Mutating a nanobody against a hydrogenase iron-sulfur subunit

The target is a bacterial hydrogenase iron-sulfur subunit, or possibly one domain of it, with this sequence: MSGTFKPDVTAFCCRYAVYNFAEDPGGLAEAGFPEGVKVEQVSCSGRVDVVRLLKALEAGADGVYVVGCEEEKCHNVAGSQRAKKRAEYIKDVLLQLGMEPERIEMFFMSRGDEARFIEMAREMIGKVKALGPSPLRGK

The binder is a nanobody that starts as: QVQLQESGGGLVQAGGSLRLSCAASGSISDDTLVGWYRQAPGKQREFVAISWSYVTNYAGSVKGRFTISRDNAKNTVYLQMNSLEPEDTAVYYCNVVSEIGEYWGQGTQVTVSA

In silico complex, binder last:
């Protein structure tokens, strides 16, 4: 295990899905939320466009992910579907750039499911640790 | 809305060179994703070149012969194509991802004769 690499991950989270627990970073850490994940709440995952995701990667994030509400329970089903397609498109872009497509992910959760929220972050941190630092760090 | 206009295509003999241009109606900066793709008759559109945040990559079939570049002051993306082969014959498309979306040009025909 690398003891010197500290992942830098940005998560764009639908506020409807992550409501009360995402506003308490200390409480999340006590519940097992990993270090290295910066949570940015958005009003809807469908508002996180391709450029916003690319800018997070360009700024040097080792990984980026989007959290939307589950499709059938989403107050904006089209928004969650658009976010999923944008993540898939960015995976293709990363591959063309010679970067790992796993540096972007789309996840879904039921509203208020803190355990799932922590699981996603741990999964993404694990992926990023296996990949190593983004080639865009320090640019 | 961003509009893209490609130019510079045409007929050229094998071994020749062409420079494609893609003029964008909106601003281009170093963090703007730009790319070139091509589609030969009866084939799927394929990746040619991409540039974003000083990262540049090429399809294996064109590496060493083609160079993507940009002039941000002119909002223009270029593809310099050297040592052209008949297999490079295709419609070439410019792709730009801006703050308001992903945009494609209408394409410019490149024909390389033996």
């Amino acid at each position: 295990m690398s003891g010197t690499f500290k992942p830098d991950v940005t998560a764009f989270c639908c506020r409807y899905a992550v409501y009360n627990f995402a506003e308490d970073p200390g409480g999340l850490a006590e519940a097992g939320f990993p270090e290295g994940v910066k949570v940015e709440q958005v009003s809807c995952s469908g508002r996180v466009d391709v450029v916003r995701l690319l800018k997070a990667l360009e700024a040097g994030a080792d990984g980026v992910y989007v959290v939307g509400c589950e499709e059938e329970k989403c107050h904006n089903v089209a928004g969650s579907q658009r976010a999923k397609k944008r993540a898939e498109y960015i995976k293709d872009v990363l591959l063309q750039l010679g970067m790992e497509p796993e540096r972007i992910e789309m996840f879904f959760m039921s509203r208020g499911d803190e355990a799932r929220f922590i699981e996603m972050a741990r999964e993404m941190i694990g992926k990023v640790k296996a990949l190593g630092p983004s080639p865009l760090r320090g640019k | 809305q961003v509009q893209l206009q490609e130019s510079g295509g045409g007929l050229v003999q094998a071994g020749g060179s062409l420079r494609l241009s893609c003029a964008a109606s909106g601003s281009i900066s170093d963090d703007t994703l730009v790319g070139w793709y091509r589609q030969a008759p009866g084939k799927q559109r394929e990746f040619v070149a991409i540039s974003w945040s000083y990262v540049t990559n090429y399809a294996g079939s064109v590496k060493g012969r083609f160079t993507i570049s940009r002039d941000n002051a002119k909002n223009t993306v270029y593809l310099q194509m050297n040592s052209l082969e008949p297999e490079d014959t295709a419609v070439y498309y410019c792709n730009v991802v801006s703050e308001i979306g992903e945009y494609w040009g209408q394409g410019t025909q490149v024909t390389v004769s033996a």

The site combines two helical stretches of the target, Val50 to Glu58 and Tyr89 to Leu97, with loop residues such as Met99, Pro135, Leu136 and Lys139. Numbering runs sequentially along each chain and follows no antibody scheme.

All structures and effects on binding described here are computed predictions, not laboratory measurements. Each mutant is made from, and compared with, the best nanobody so far, called the parent.

Q: In the binder's CDR2, Ser53 hydrogen-bonds to target Glu58, while Asn57 bonds to the backbone of target Gln96 and rests against target Leu97. What does Ser53Gly/Asn57Thr do?

A: It is predicted to be severely damaging, and the starting design remains the parent. No reliable binding arrangement emerges. Glycine has no hydroxyl and threonine no amide, so both bonds may be lost, but the two effects cannot be separated.

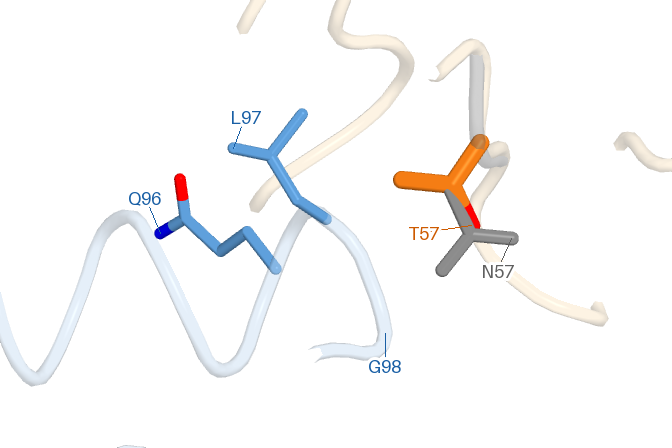
Asn57Thr is overlaid on the parent's pose, with the old side chain gray, the new one orange, and target Gln96, Leu97 and Gly98 blue. Only one of the repeated predictions is pictured each time, with dashes for its possible hydrogen bonds; some don't hold up in repeat predictions, and the text doesn't count them.

Q: Histidine can also form hydrogen bonds. How does Asn57His fare on its own, where asparagine meets the backbone of target Gln96?

A: The modelled interface deteriorates sharply, and the nanobody can no longer be placed with confidence. A backbone partner has little freedom to move, so the larger ring probably cannot reproduce the amide's bonding geometry.

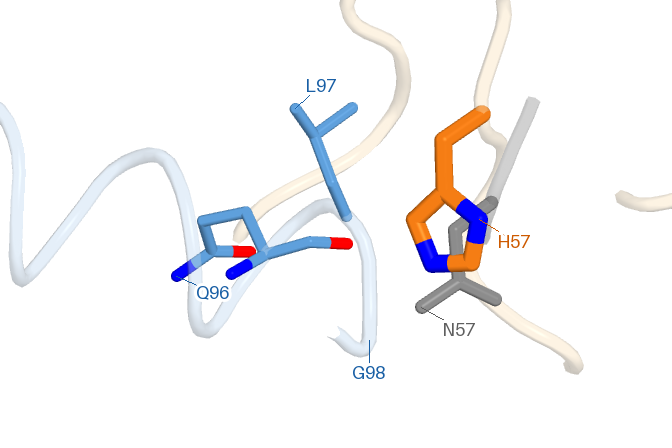
Asn57His is shown beside target Gln96, Leu97 and Gly98.

Q: Binder Val55, also in CDR2, lies against target Leu97. What follows when Val55Ile adds one carbon?

A: This mutant is predicted to bind more tightly and becomes the parent. Isoleucine keeps the contact with target Leu97 and reaches target Leu136. Next door, binder Tyr54 also gains contact with that leucine, plus a hydrogen bond to the backbone of target Pro135. The extra carbon likely fills a hydrophobic gap and helps settle CDR2 against the target loop.

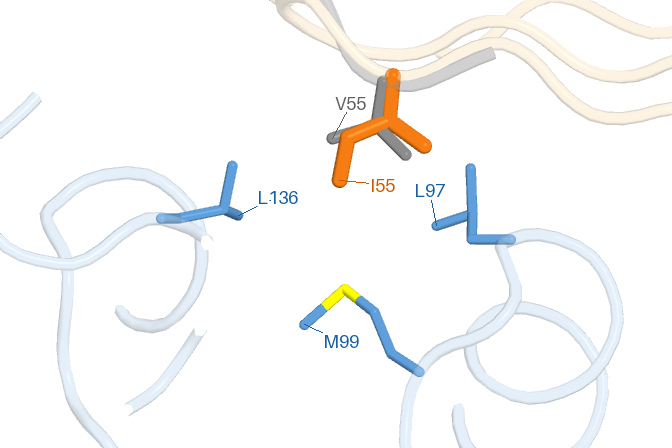
Val55Ile is shown with target Leu97, Met99 and Leu136.

Q: Binder Ile55 now touches target Leu97 and Leu136. What about Ile55Thr, which keeps a branched side chain?

A: The change is computed to be highly unfavorable, leaving no dependable pose. Threonine is about the size of the earlier valine, so the likelier problem is its hydroxyl, which would give up water to sit among nonpolar side chains.

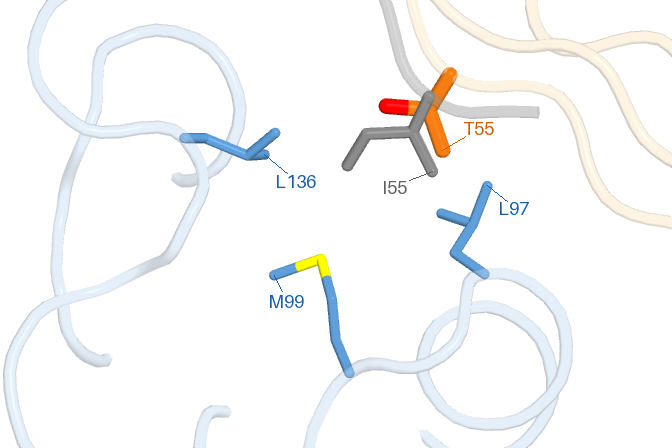
Ile55Thr appears among target Leu97, Met99 and Leu136.

Q: Binder Ile50 in CDR2 contacts target Gln96 and Leu97, and binder Asn95 in CDR3 only grazes target Tyr89. What is the effect of Ile50Lys/Asn95Phe?

A: The mutant is predicted to bind far more weakly, and its placement is uncertain. Lysine may bury a charge beside a leucine, or phenylalanine may crowd the target tyrosine. Either or both could be responsible.

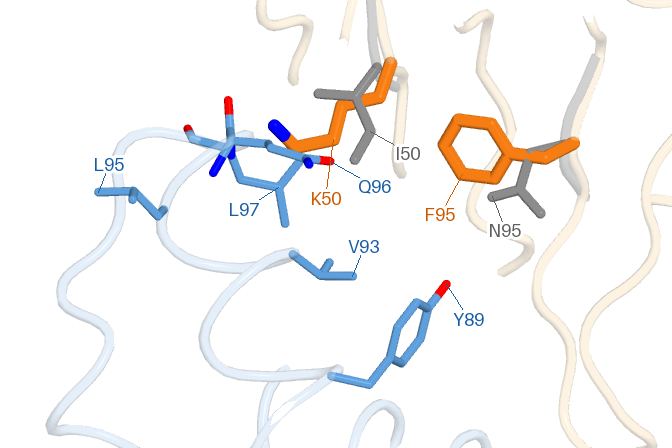
Ile50Lys/Asn95Phe is laid onto the parent's pose near target Tyr89, Val93, Gln96 and Leu97.

Q: Aspartate has almost the shape of asparagine. What happens with Asn57Asp, at the hydrogen bond to the backbone of target Gln96?

A: It is predicted to be very damaging, with no convincing complex. Asparagine can donate a hydrogen bond to a backbone carbonyl, whereas charged aspartate can only accept one. That difference, along with the cost of burying a charge, is a plausible cause.

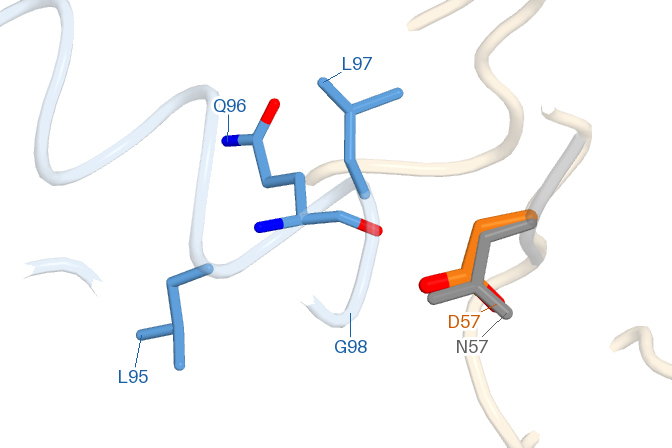
Asn57Asp is overlaid on the parent's pose beside target Leu95, Gln96, Leu97 and Gly98.

Q: Besides making its hydrogen bond, binder Asn57 leans on target Leu97. How does the hydrophobic replacement Asn57Val do?

A: The modelled interface deteriorates greatly, and no pose can be trusted. Valine might suit a leucine neighbor, but its side chain cannot hydrogen-bond. Taken together, the replacements here suggest that both the shape and the donor group of asparagine matter.

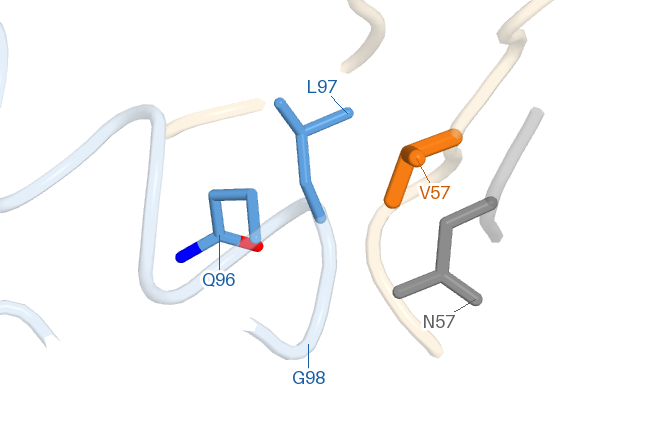
Asn57Val is drawn with target Gln96, Leu97 and Gly98.

Q: Binder Tyr54 in CDR2 bonds to the backbone of target Pro135 and lies against target Leu136 and Lys139. What does Tyr54Gln change?

A: It is predicted to be tolerated, with about the same result as the parent, which is kept. Glutamine makes no lasting contact with the target. The tyrosine's contacts therefore seem to add little, perhaps because water competes for them at the edge of the site.

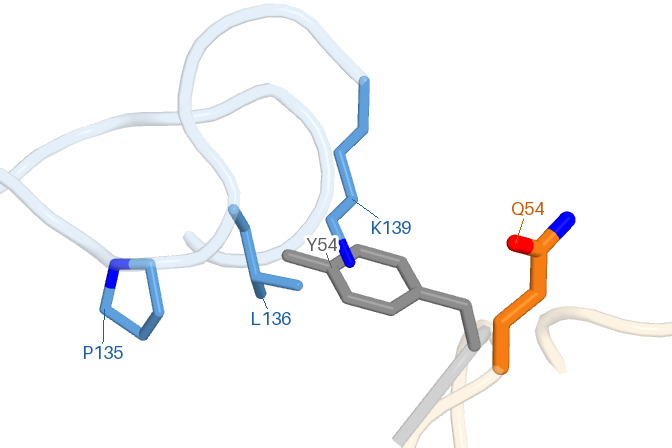
Tyr54Gln is shown near target Pro135, Leu136 and Lys139.

Q: Binder Ile50 sits against target Gln96 and Leu97. In CDR3, binder Glu99 touches target Val51 and forms a salt bridge with target Lys55. Where does Ile50Phe/Glu99Gln lead?

A: The pair is computed to be strongly unfavorable, and the nanobody finds no reliable position. The ring may be too bulky for the space isoleucine fills, and neutral glutamine gives up the charge pairing. Neither mutation is tested alone, so the cause stays open.

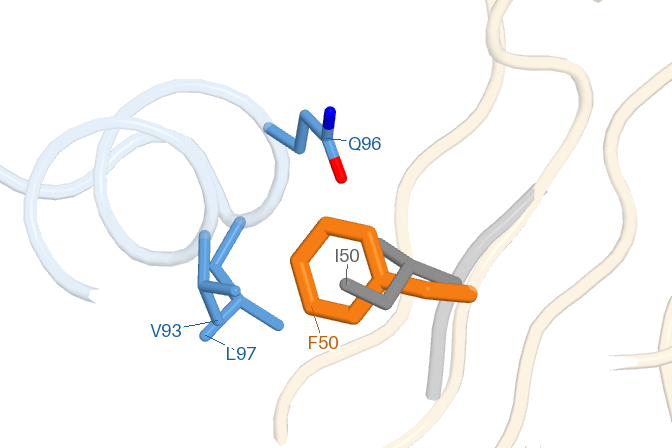
Ile50Phe is laid onto the parent's pose with target Val93, Gln96 and Leu97.

Q: Binder Ile55 still contacts target Leu97 and Leu136. What comes of a larger hydrophobic residue, Ile55Trp?

A: Much weaker binding is predicted, without a well-defined complex. The rigid indole probably exceeds the available room. With valine, isoleucine and threonine for comparison, this position appears to call for a nonpolar side chain of moderate size.

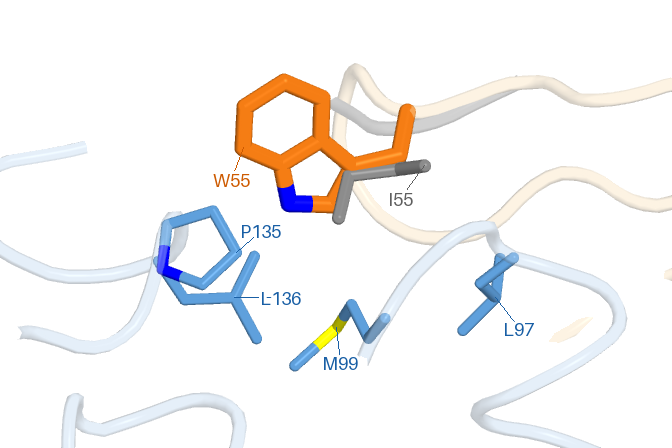
Ile55Trp appears with target Leu97, Met99, Pro135 and Leu136.

Q: Binder Trp52 in CDR2 spans target Leu54, Leu57, Glu58, Leu97 and Leu136. How does Trp52Asn compare?

A: It is predicted to be highly damaging, and the binding arrangement becomes uncertain. A small polar amide presumably cannot cover the cluster of leucines where the two helices and the loop meet.

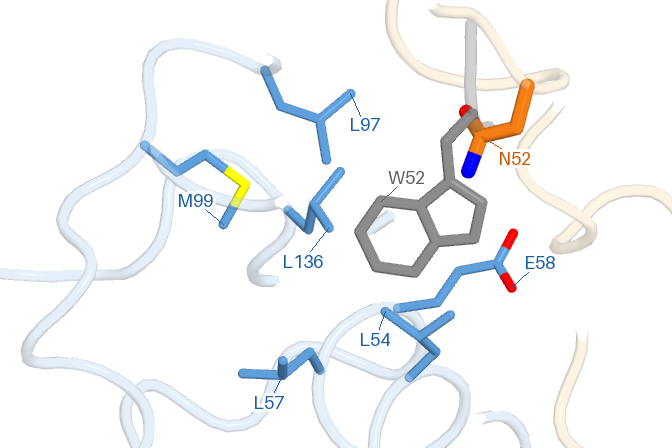
Trp52Asn is overlaid on the parent's pose among target Leu54, Leu57, Glu58, Leu97 and Leu136.

Q: And what if the same tryptophan, over the same target leucines, undergoes Trp52Phe?

A: The modelled interface improves, and this mutant, which also carries Val55Ile, is the new parent. Phenylalanine touches target Leu54, Lys55 and Leu97. Binder Asp31, Leu33 and Val97 gain contacts with target Lys55, Leu97 and Val51, respectively. Meanwhile, binder Ser53 stops packing against target Glu58, and binder Glu102 loses its hydrogen bond to target Tyr89. The smaller ring may preserve hydrophobic cover while letting CDR1 and CDR3 settle closer.

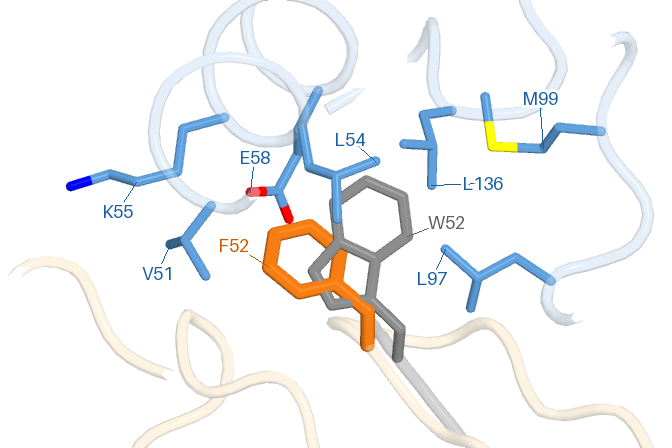
Trp52Phe is shown with target Val51, Leu54, Lys55, Glu58, Leu97 and Leu136.

Q: In this parent, binder Tyr54 bonds to the backbones of target Pro135 and Leu136 and touches target Lys139. What does Tyr54Arg bring?

A: The mutation is computed to be roughly neutral and is not carried forward. Arginine bonds to the backbones of target Pro135, Leu136 and Arg137 and rests against the leucine. The cost of ordering and desolvating a long charged side chain may cancel the benefit of those bonds.

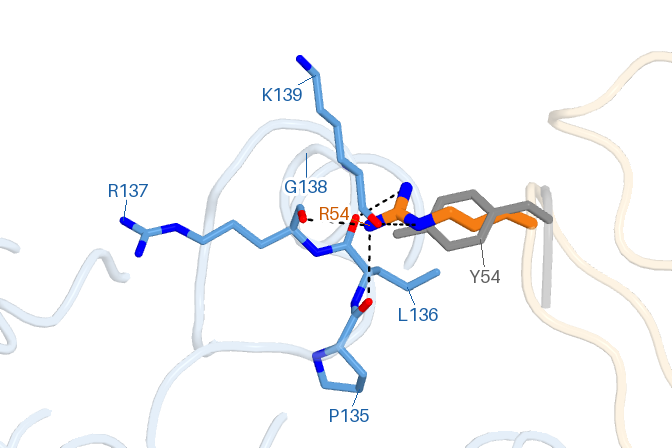
Tyr54Arg is drawn beside the target stretch from Pro135 to Lys139.

Q: Binder Asp31 in CDR1 forms a salt bridge with target Lys55 but lies near the like charge of target Glu58. Binder Tyr54 still contacts the loop at target Pro135, Leu136 and Lys139. What is the result of Asp31Tyr/Tyr54Gln?

A: The combination is predicted to be advantageous and becomes the parent. Binder Tyr31 has no persistent target contact, and binder Gln54 touches target Lys139. Binder Thr32 now meets target Leu54, and binder Phe52 adds target Leu57 and Glu58. Binder Leu33 loses contact with target Leu97, and binder Ser53 loses its hydrogen bond to target Glu58.

Relief of charge repulsion may outweigh the lost salt bridge. However, Tyr54Gln was tried alone only in an earlier parent, so the gain cannot be firmly assigned to either mutation.

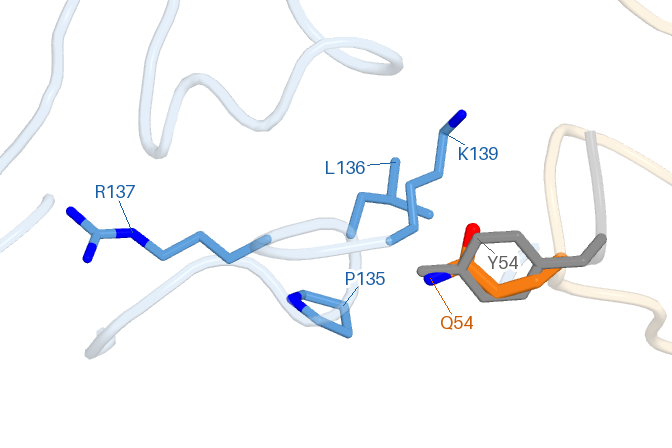
Tyr54Gln is shown with target Pro135, Leu136, Arg137 and Lys139.

Q: Binder Asp30, also in CDR1, has no consistent contact with the target. What happens when Asp30Asn removes its charge?

A: The modelled interface is essentially unchanged, and the parent stays. Asparagine likewise finds no stable partner, so this position is probably too far from the target for its charge to matter much.

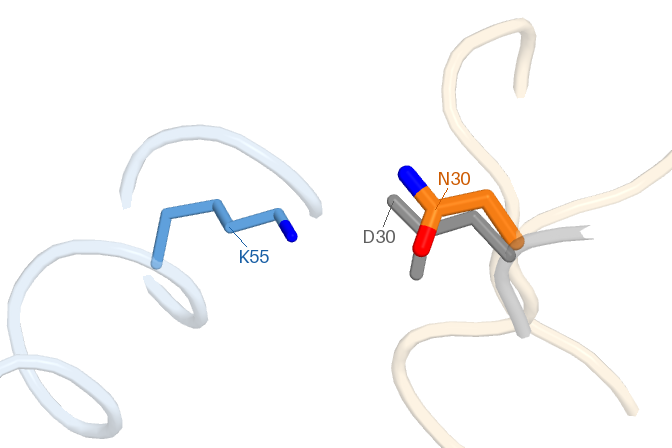
Asp30Asn is drawn with target Lys55.

The best design overall carries Asp31Tyr/Trp52Phe/Tyr54Gln/Val55Ile. Its interface is modelled with confidence, and it is predicted to bind far more tightly than the starting nanobody. Its sequence is: QVQLQESGGGLVQAGGSLRLSCAASGSISDYTLVGWYRQAPGKQREFVAISFSQITNYAGSVKGRFTISRDNAKNTVYLQMNSLEPEDTAVYYCNVVSEIGEYWGQGTQVTVSA

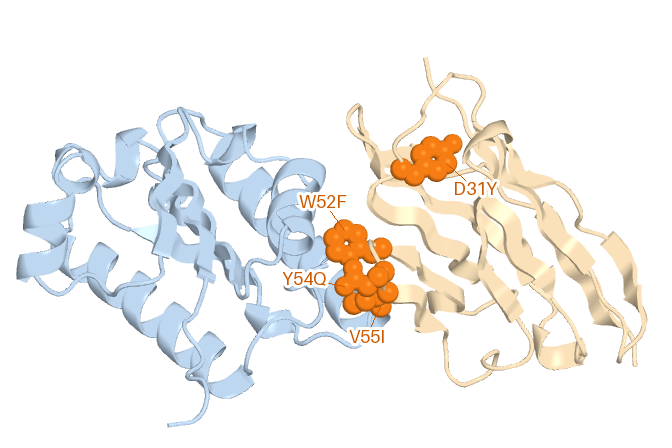
The final complex is shown with the target pale blue, the binder pale orange, and the side chains that differ from the start as orange spheres.

What, then, does this target want? The predictions favor well-fitted hydrophobic cover from CDR2. Phenylalanine at binder position 52 lies over target Leu54, Leu57, Leu97 and Leu136, and isoleucine at position 55 meets target Leu97, Met99 and Leu136. Beside them, they favor keeping binder Asn57, bonded to the backbone of target Gln96.

Around this core, the final model has binder Tyr37, Phe47 and Ile50 against target Gln96, binder Asn95 bonded to target Tyr89, binder Val97 on target Val50, Val51 and Leu54, and binder Glu99 paired with target Lys55. These residues were changed only in pairs or not at all, so their individual worth is less certain. Binder positions 30 and 54 accept the alternatives tried, and an uncharged residue at position 31 may help near target Glu58.

On the binder, the predictions argue against small polar residues at 52 or 55, a very bulky ring at 55, and replacing the amide at 57. More tentatively, they also discourage adding charge or bulk at 50.